Substitutions in a minibinder against an N-acetyltransferase domain-containing protein

A helical arginine stands out in the target site on this N-acetyltransferase domain-containing protein: three tyrosines and an aspartate of the starting 69-residue minibinder all meet it. The rest of the site mixes aromatic, polar and charged side chains. Structures and binding changes alike come from computational prediction, and neither has been measured experimentally.

Target sequence: MNTFLETGRLVLRGFTEADADHLLALDNDPDVMRFINGGRPTSREAIQTQTLPRLLHDYPCFGTRGYWAAEEKSTGLFLGWFEFRPLDDHNPAVVELGYRLNKAAWGRGYATEGSRALIHKGFTVLGVERVTANTMAVNTGSRRVMEKAGLTFLRSFTGEWPEAIEGSEQGEVEYELTRVKWVQYA

Starting binder sequence: SMEELLEKAIRAGRKHFPYARLRVEREEDSIKVTFDDYGYRYVFRVKGDNVTYIDNGYVPFTVDEFLRE

Predicted starting complex, target first:
Amino acid sequence: MNTFLETGRLVLRGFTEADADHLLALDNDPDVMRFINGGRPTSREAIQTQTLPRLLHDYPCFGTRGYWAAEEKSTGLFLGWFEFRPLDDHNPAVVELGYRLNKAAWGRGYATEGSRALIHKGFTVLGVERVTANTMAVNTGSRRVMEKAGLTFLRSFTGEWPEAIEGSEQGEVEYELTRVKWVQYA
Amino acid sequence: SMEELLEKAIRAGRKHFPYARLRVEREEDSIKVTFDDYGYRYVFRVKGDNVTYIDNGYVPFTVDEFLRE
């Protein structure tokens, strides 16, 4: 088992090629993908040739991965994944936090629990100075997780999307948490 | 021009990220170009005659290599 960290209820582990079916099911749930691609189907070929290589990428500045499979500790069930990756392969200072959990895991505090653990490890072990996250402005569930994990609103922004999805016309939001602020409230 | 460089960056991004959703955001003196590939973000800023990474994601090449052809 390639365990990166554990929480009270979660194991965060490295992905393997064996996770292809898990990822296929996750990325083909239209409720999960609503704010990502509007719920469009994802082929097994796309999972194997595009998604998995990204999830398996090692970041030199971390000495490890940036995406982690989340399992429920009590059942061993795959819940989805967390992103905690540097924006630059060679500089750990700024990372992006993200999460994509299956619908069965929603409303149980898992996204907040995993995010807080990753942030703690980032600021205390991995050399992280700033955690960022962004989402569509209308994705209130994701914004609430960011807030509960300690991130604060930084800015709104609007882009020109050649291919719109529902709610994208209201723009995007960025949240952040610096190590300085985190230490002040820890 | 900045517009020509923007078009070049967009073509490069469509070549390298064929499944990504494209977002173009105009800032005061620059343009930010985001490729959102199933939640994997790659972000470039076009300013004057330069393109720089803001977030290189999982991109195994330099900006010059990215823009080539």
């Amino acid at each position: 088992m390639n365990t990166f960290l554990e929480t009270g209820r979660l194991v965060l582990r490295g992905f393997t090629e064996a996770d292809a079916d898990h990822l296929l099911a996750l990325d083909n749930d239209p409720d999960v993908m609503r704010f990502i691609n509007g719920g469009r189907p994802t082929s097994r070929e796309a999972i194997q040739t595009q998604t998995l290589p990204r999830l398996l990428h090692d970041y030199p500045c971390f000495g490890t991965r940036g995406y982690w499979a989340a399992e429920e500790k009590s059942t061993g069930l795959f819940l989805g994944w967390f992103e905690f990756r540097p924006l630059d392969d060679h500089n750990p200072a700024v990372v992006e936090l993200g999460y994509r959990l299956n619908k069965a895991a929603w409303g149980r505090g898992y996204a907040t629990e995993g995010s807080r653990a990753l942030i703690h490890k980032g600021f205390t072990v991995l050399g992280v100075e700033r955690v960022t996250a962004n989402t569509m402005a209308v994705n209130t569930g994701s914004r609430r997780v960011m807030e509960k994990a300690g991130l604060t609103f930084l800015r709104s922004f609007t882009g020109e999307w050649p291919e719109a999805i529902e709610g994208s016309e209201q723009g995007e939001v960025e949240y952040e948490l610096t190590r300085v602020k985190w230490v002040q409230y820890a | 021009s900045m517009e020509e460089l923007l078009e070049k960056a967009i073509r490069a991004g469509r070549k390298h990220f064929p499944y990504a959703r494209l977002r173009v955001e105009r800032e005061e003196d620059s343009i930010k170009v985001t490729f959102d590939d199933y939640g994997y973000r790659y972000v470039f800023r076009v300013k004057g005659d330069n393109v720089t990474y803001i977030d290189n994601g999982y991109v195994p090449f330099t900006v010059d290599e990215f823009l080539r052809e």

Each step alters the best design so far and is compared with it. All substitutions are in the binder, and residues of the target are identified as such.

Step 1. p.Tyr19Met leaves predicted binding essentially unchanged. The loop tyrosine has no consistent partner, and methionine only grazes target Arg40, Pro162 and Glu163. Elsewhere, binder Tyr40 and Tyr42 lose their packing on target Thr51 and Arg54, respectively, at no evident cost. The starting design is retained.

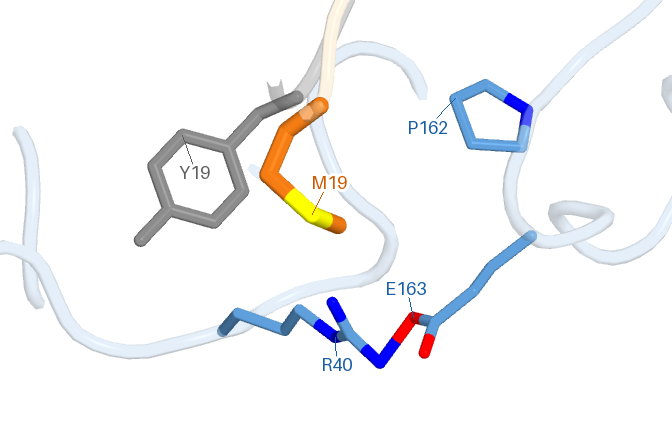
p.Tyr19Met near target Arg40, Pro162 and Glu163, with the old binder overlaid on the new pose (old side chain gray, new orange, target residues blue). Dashes in these pictures mark polar contacts in a single prediction; the text counts only contacts that most of the models share.

Step 2. p.Glu25Thr, p.Arg41Glu, p.Ile54Val and p.Tyr58Thr together give a predicted loss. Beforehand, binder Glu25 forms a salt bridge with target Arg155, Arg41 hydrogen-bonds to target Asn134, Ile54 brushes target Leu87, and Tyr58 rests against target Pro53, Arg54 and His57. The variant cannot be placed reliably, so its contacts offer no explanation, and it is set aside.

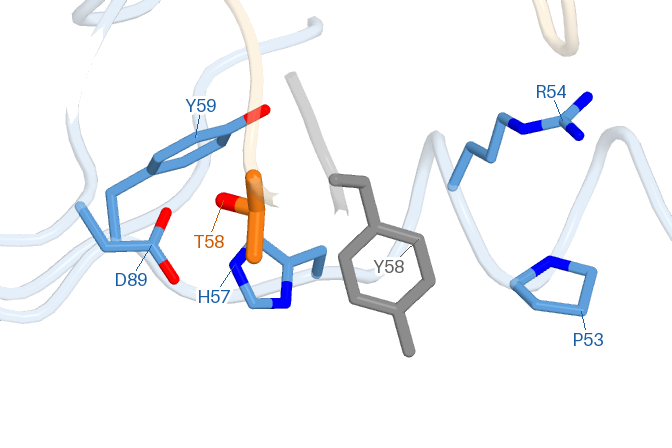
p.Tyr58Thr overlaid on the earlier pose, with target Pro53, Arg54 and His57.

Step 3. p.Asp37Tyr with p.Asp55Asn makes no appreciable difference to predicted binding. Strand position 37 gives up a salt bridge with target Arg54 for a glancing contact with target Gln50. At loop position 55, a salt bridge with target Arg85 becomes a hydrogen bond, and new packing against target Leu87 may compensate. Neither substitution is kept.

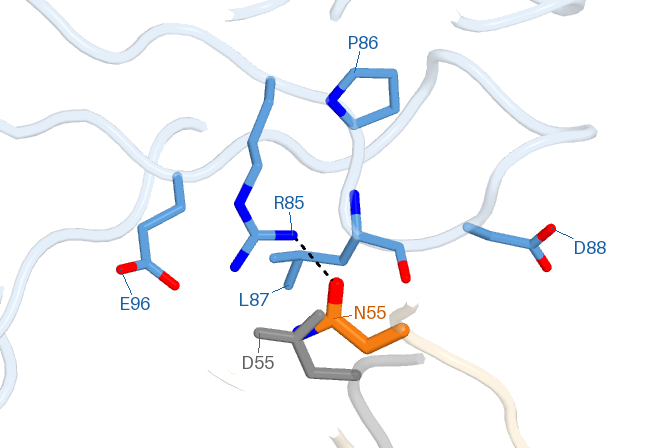
p.Asp55Asn with target Arg85, Leu87 and Glu96.

Step 4. p.Arg23Phe with p.Asn56Lys is predicted to be neutral. On the first strand, binder Arg23 lies against target Phe157, Gly159 and Trp161 and pairs with target Glu172. Phenylalanine covers target Phe157, Thr158 and Gly159, apparently an even trade. Loop position 56 loses its faint contact with target Leu87, Asp88 and Asp89. The starting design remains the best so far.

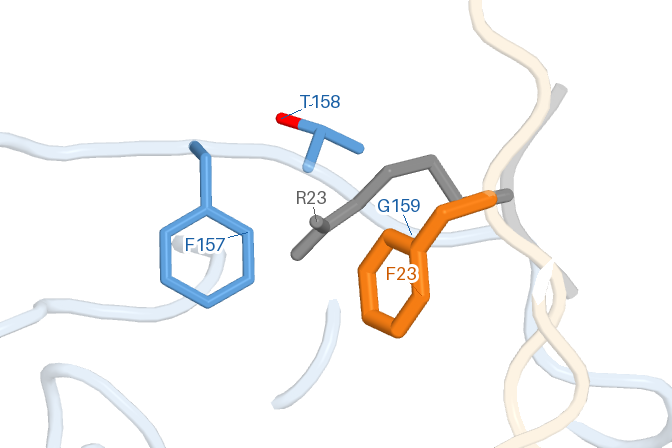
p.Arg23Phe beside target Phe157, Thr158 and Gly159, with the old binder overlaid on the new pose.

Step 5. p.Tyr38Asn is predicted to strengthen binding. The loop tyrosine leans on target Thr42, whereas asparagine hydrogen-bonds to target Asn37; both make a backbone hydrogen bond with target Arg100. A compact amide seems to suit this polar spot, even though binder Asp37 loses its salt bridge with target Arg54 and Tyr40 its packing on target Leu55. The substitution is carried forward.

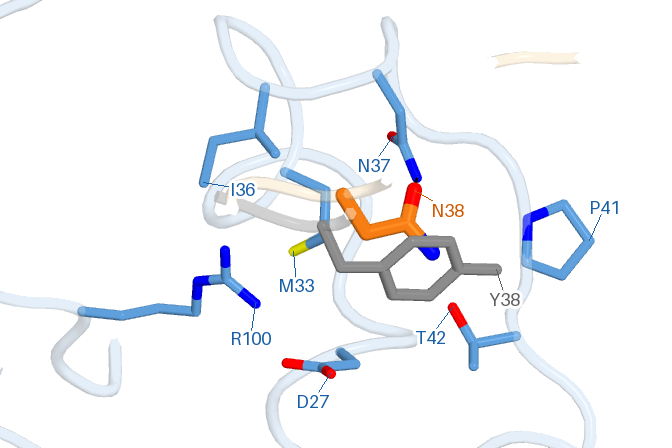
p.Tyr38Asn with target Asn37, Thr42 and Arg100.

Step 6. p.Leu22Asp with p.Arg23Phe brings a predicted gain. In the preceding design, binder Leu22 packs and pairs backbones with target Glu160, which aspartate only skims. Binder Arg23 sits near target Arg155, and phenylalanine removes that like-charge pairing while settling against target Gly159, Glu160 and Trp161. Relief of repulsion may help, but the pose shifts and Phe23 also features in the neutral step 4, so neither substitution earns sole credit. Both are kept.

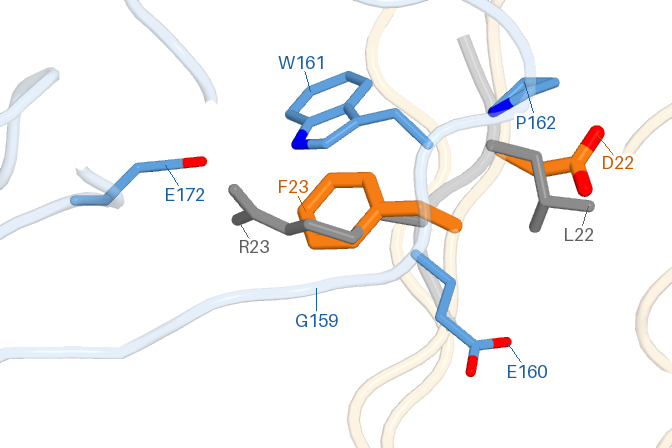
p.Arg23Phe and p.Leu22Asp near target Gly159 to Pro162, with the old binder overlaid on the new pose.

Step 7. p.Asp22Val with p.Arg41Trp is predicted to weaken binding. Position 22 stays in marginal contact. On the third strand, tryptophan preserves the backbone hydrogen bond with target Arg54 but forfeits the arginine's salt bridge with target Glu172. That may outweigh a new bridge between binder Arg26 and target Glu160. The pair is dropped.

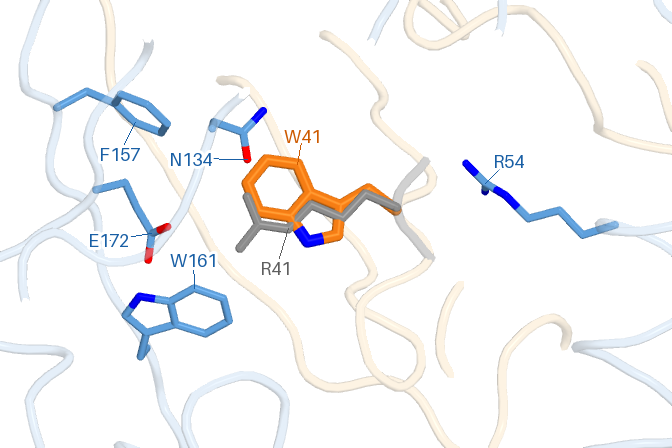
p.Arg41Trp with target Arg54, Trp161 and Glu172.

Step 8. p.Asp22Leu, p.Tyr40Phe, p.Asn56Ala and p.Val59Leu are predicted to boost binding greatly. The pose shifts, and the restored Leu22 again pairs backbones with target Glu160. On the third strand, Phe40 lacks the tyrosine's hydrogen bonds to target Trp81 and Arg100 but still nestles among target Thr51, Arg54, Leu55, Tyr67 and Trp81. Where Asn56 hardly reaches the target, Ala56 fits against target Tyr59, Leu87, Asp88 and Asp89, with backbone hydrogen bonds to target His57 and Leu87. Its small size plausibly lets the loop approach. Position 59 makes no lasting contact either way, while binder Arg14 and Arg21 gain salt bridges with target Glu160 and Glu172, respectively. The four substitutions share the credit and are carried forward.

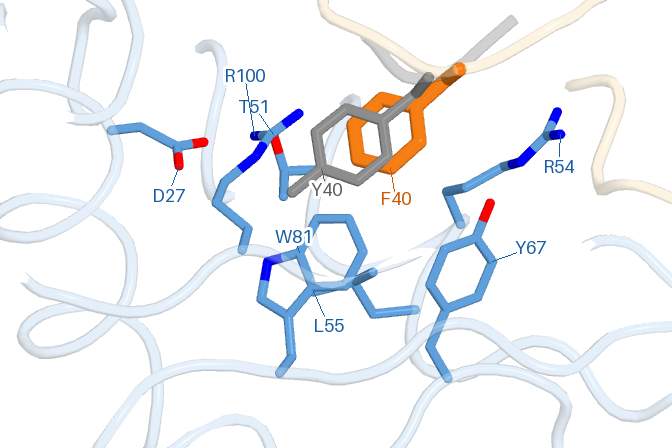
p.Tyr40Phe among target Thr51, Arg54, Leu55, Tyr67, Trp81 and Arg100.

Step 9. p.Tyr19Trp with p.Arg21Glu produces a large predicted loss. Binder Tyr19 originally rests on target Arg40, and Arg21 lies against target Trp161 while pairing with target Glu172. Reversing that charge could turn attraction into repulsion, but the variant has no reliable pose to support this reading. It is discarded.

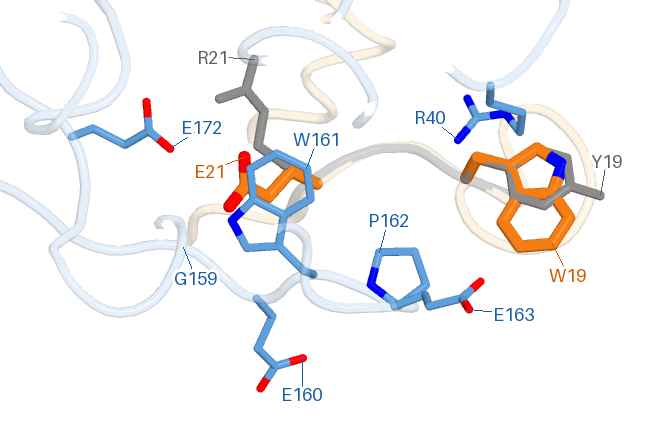
p.Tyr19Trp and p.Arg21Glu overlaid on the earlier pose, with target Arg40, Trp161 and Glu172.

Step 10. p.Tyr19Glu, p.Asp37Ile, p.Arg41Glu and p.Asp55Ser are predicted to diminish binding sharply. Binder Glu19 gains a salt bridge with target Arg40, and position 37 loses only a faint contact. However, Glu41 places a like charge beside target Glu96, the arginine's former partner, and Ser55 surrenders bridges with target Arg54 and Arg85. These broken charge pairs probably dominate. None of the four is kept.

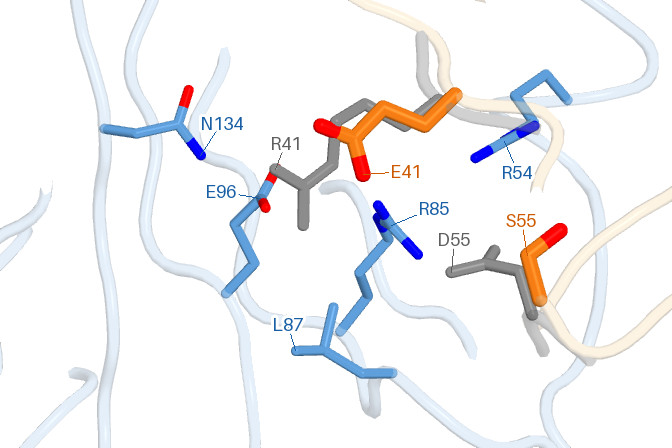
p.Arg41Glu and p.Asp55Ser with target Arg54, Arg85 and Glu96.

Step 11. p.Ala56Met alone causes a large predicted loss. Methionine still touches target Asp88 and Asp89 but loses the packing on target Tyr59 and Leu87 and both backbone hydrogen bonds. Binder Tyr58 also parts from target His57. The longer side chain appears to hold the loop away, consistent with the sparse contacts of asparagine and lysine here. Alanine stays.

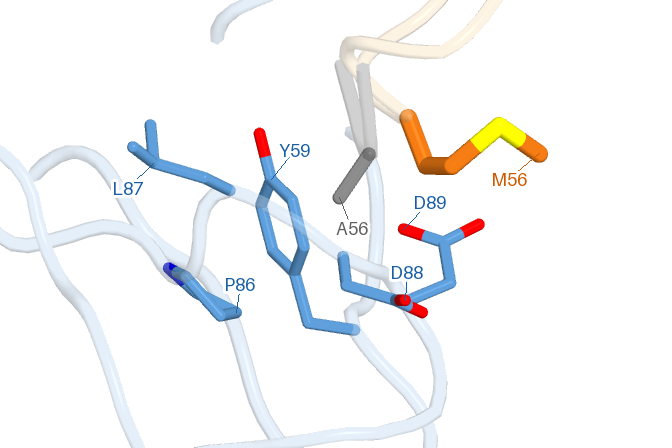
p.Ala56Met with target Tyr59, Leu87, Asp88 and Asp89.

Step 12. With p.Asn38Gly and p.Arg41Glu, binding is predicted to weaken greatly. Glycine keeps the backbone hydrogen bond with target Arg100 but has no side chain to bond with target Asn37 and Arg40. Binder Glu41 gains a salt bridge with target Arg85 yet faces the like charge of target Glu96, and Ala56 loses its bond to target His57. Either substitution could be responsible, and both are rejected.

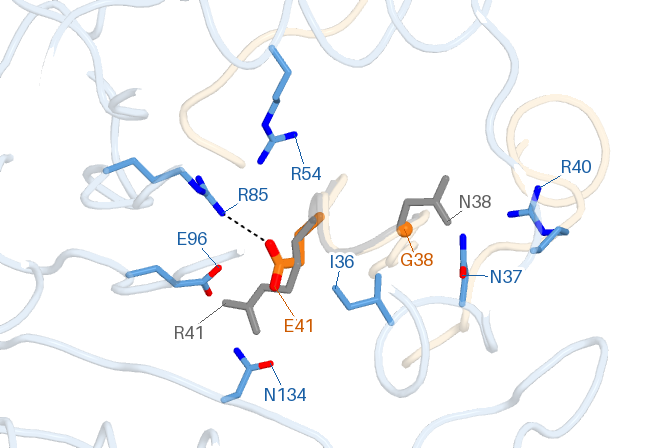
p.Arg41Glu and p.Asn38Gly with target Asn37, Arg40, Arg85 and Glu96.

Step 13. p.Ala20Ser with p.Gly39Tyr leads to a steep predicted loss. Loop position 20 remains peripheral. Binder Gly39 scarcely meets the target, whereas tyrosine hydrogen-bonds to target Asp27 and presses against target Thr51, Trp81 and Arg100. Neighbouring Asn38, however, loses all its hydrogen bonds to the target, suggesting that the added bulk displaces the loop. The variant is not retained.

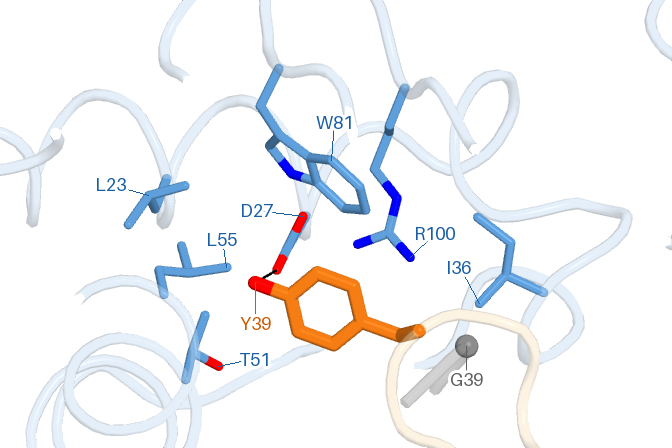
p.Gly39Tyr with target Asp27, Thr51, Trp81 and Arg100.

Step 14. p.Arg21Lys, p.Leu22Tyr, p.Tyr53Phe and p.Ala56Ile are predicted to diminish binding. Binder Lys21 and Tyr22 reproduce their predecessors' contacts, and position 53 loses only a light touch on target Arg54. Isoleucine retains none of the contacts of Ala56, making bulk there the likeliest cause in view of step 11. Binder Arg14 also loses its bridge with target Glu160. All four are dropped.

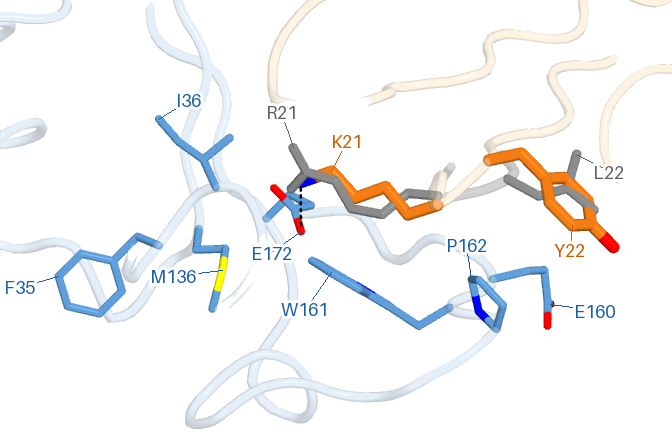
p.Arg21Lys and p.Leu22Tyr with target Glu160, Trp161 and Glu172.

Step 15. For p.Arg41Glu with p.Asp55Phe, the predicted loss is large. Binder Glu41 again pairs with target Arg85 while lying close to target Glu96. Phenylalanine rests against target Arg54 and Arg85 but cannot replace the aspartate's salt bridges with them. Packing seems a poor substitute for matched charges here, and neither substitution is kept.

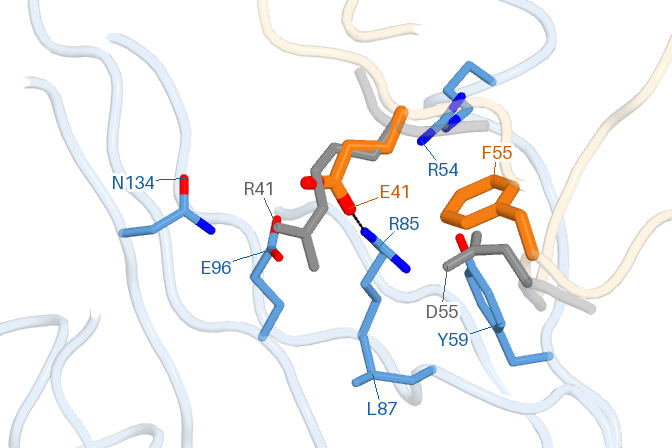
p.Arg41Glu and p.Asp55Phe with target Arg54, Arg85 and Glu96.

The best design overall is that of step 8, a large predicted gain over the start. It carries p.Arg23Phe, p.Tyr38Asn, p.Tyr40Phe, p.Asn56Ala and p.Val59Leu, and its interface is modelled with confidence.

Final binder sequence: SMEELLEKAIRAGRKHFPYARLFVEREEDSIKVTFDDNGFRYVFRVKGDNVTYIDAGYLPFTVDEFLRE

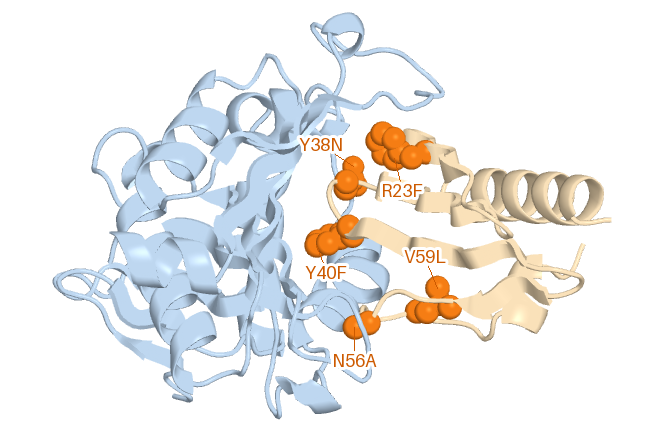
The final complex, with the target pale blue, the binder pale orange and side chains that differ from the start as orange spheres.

The predictions favor a binder that surrounds target Arg54 with aromatic rings at positions 40 and 58, a backbone hydrogen bond from position 41, and an aspartate at 55 that also pairs with target Arg85. Along the first strand, they favor a positive side chain at 21 facing target Trp161 and Glu172, backbone pairing between 22 and target Glu160, and phenylalanine at 23 against target Phe157. The clearest preferences, each supported by a single substitution, are a compact hydrogen-bonding asparagine at binder position 38 and a small alanine at 56.

The predictions disfavor bulk at binder position 56 and probably at 39. They also argue against an acid at 21, replacing Arg41, and removing the polar contacts at 38 or 55, although that evidence comes from combined substitutions. Overall, they favor matched charges and small loop residues that let the binder's backbone reach the target.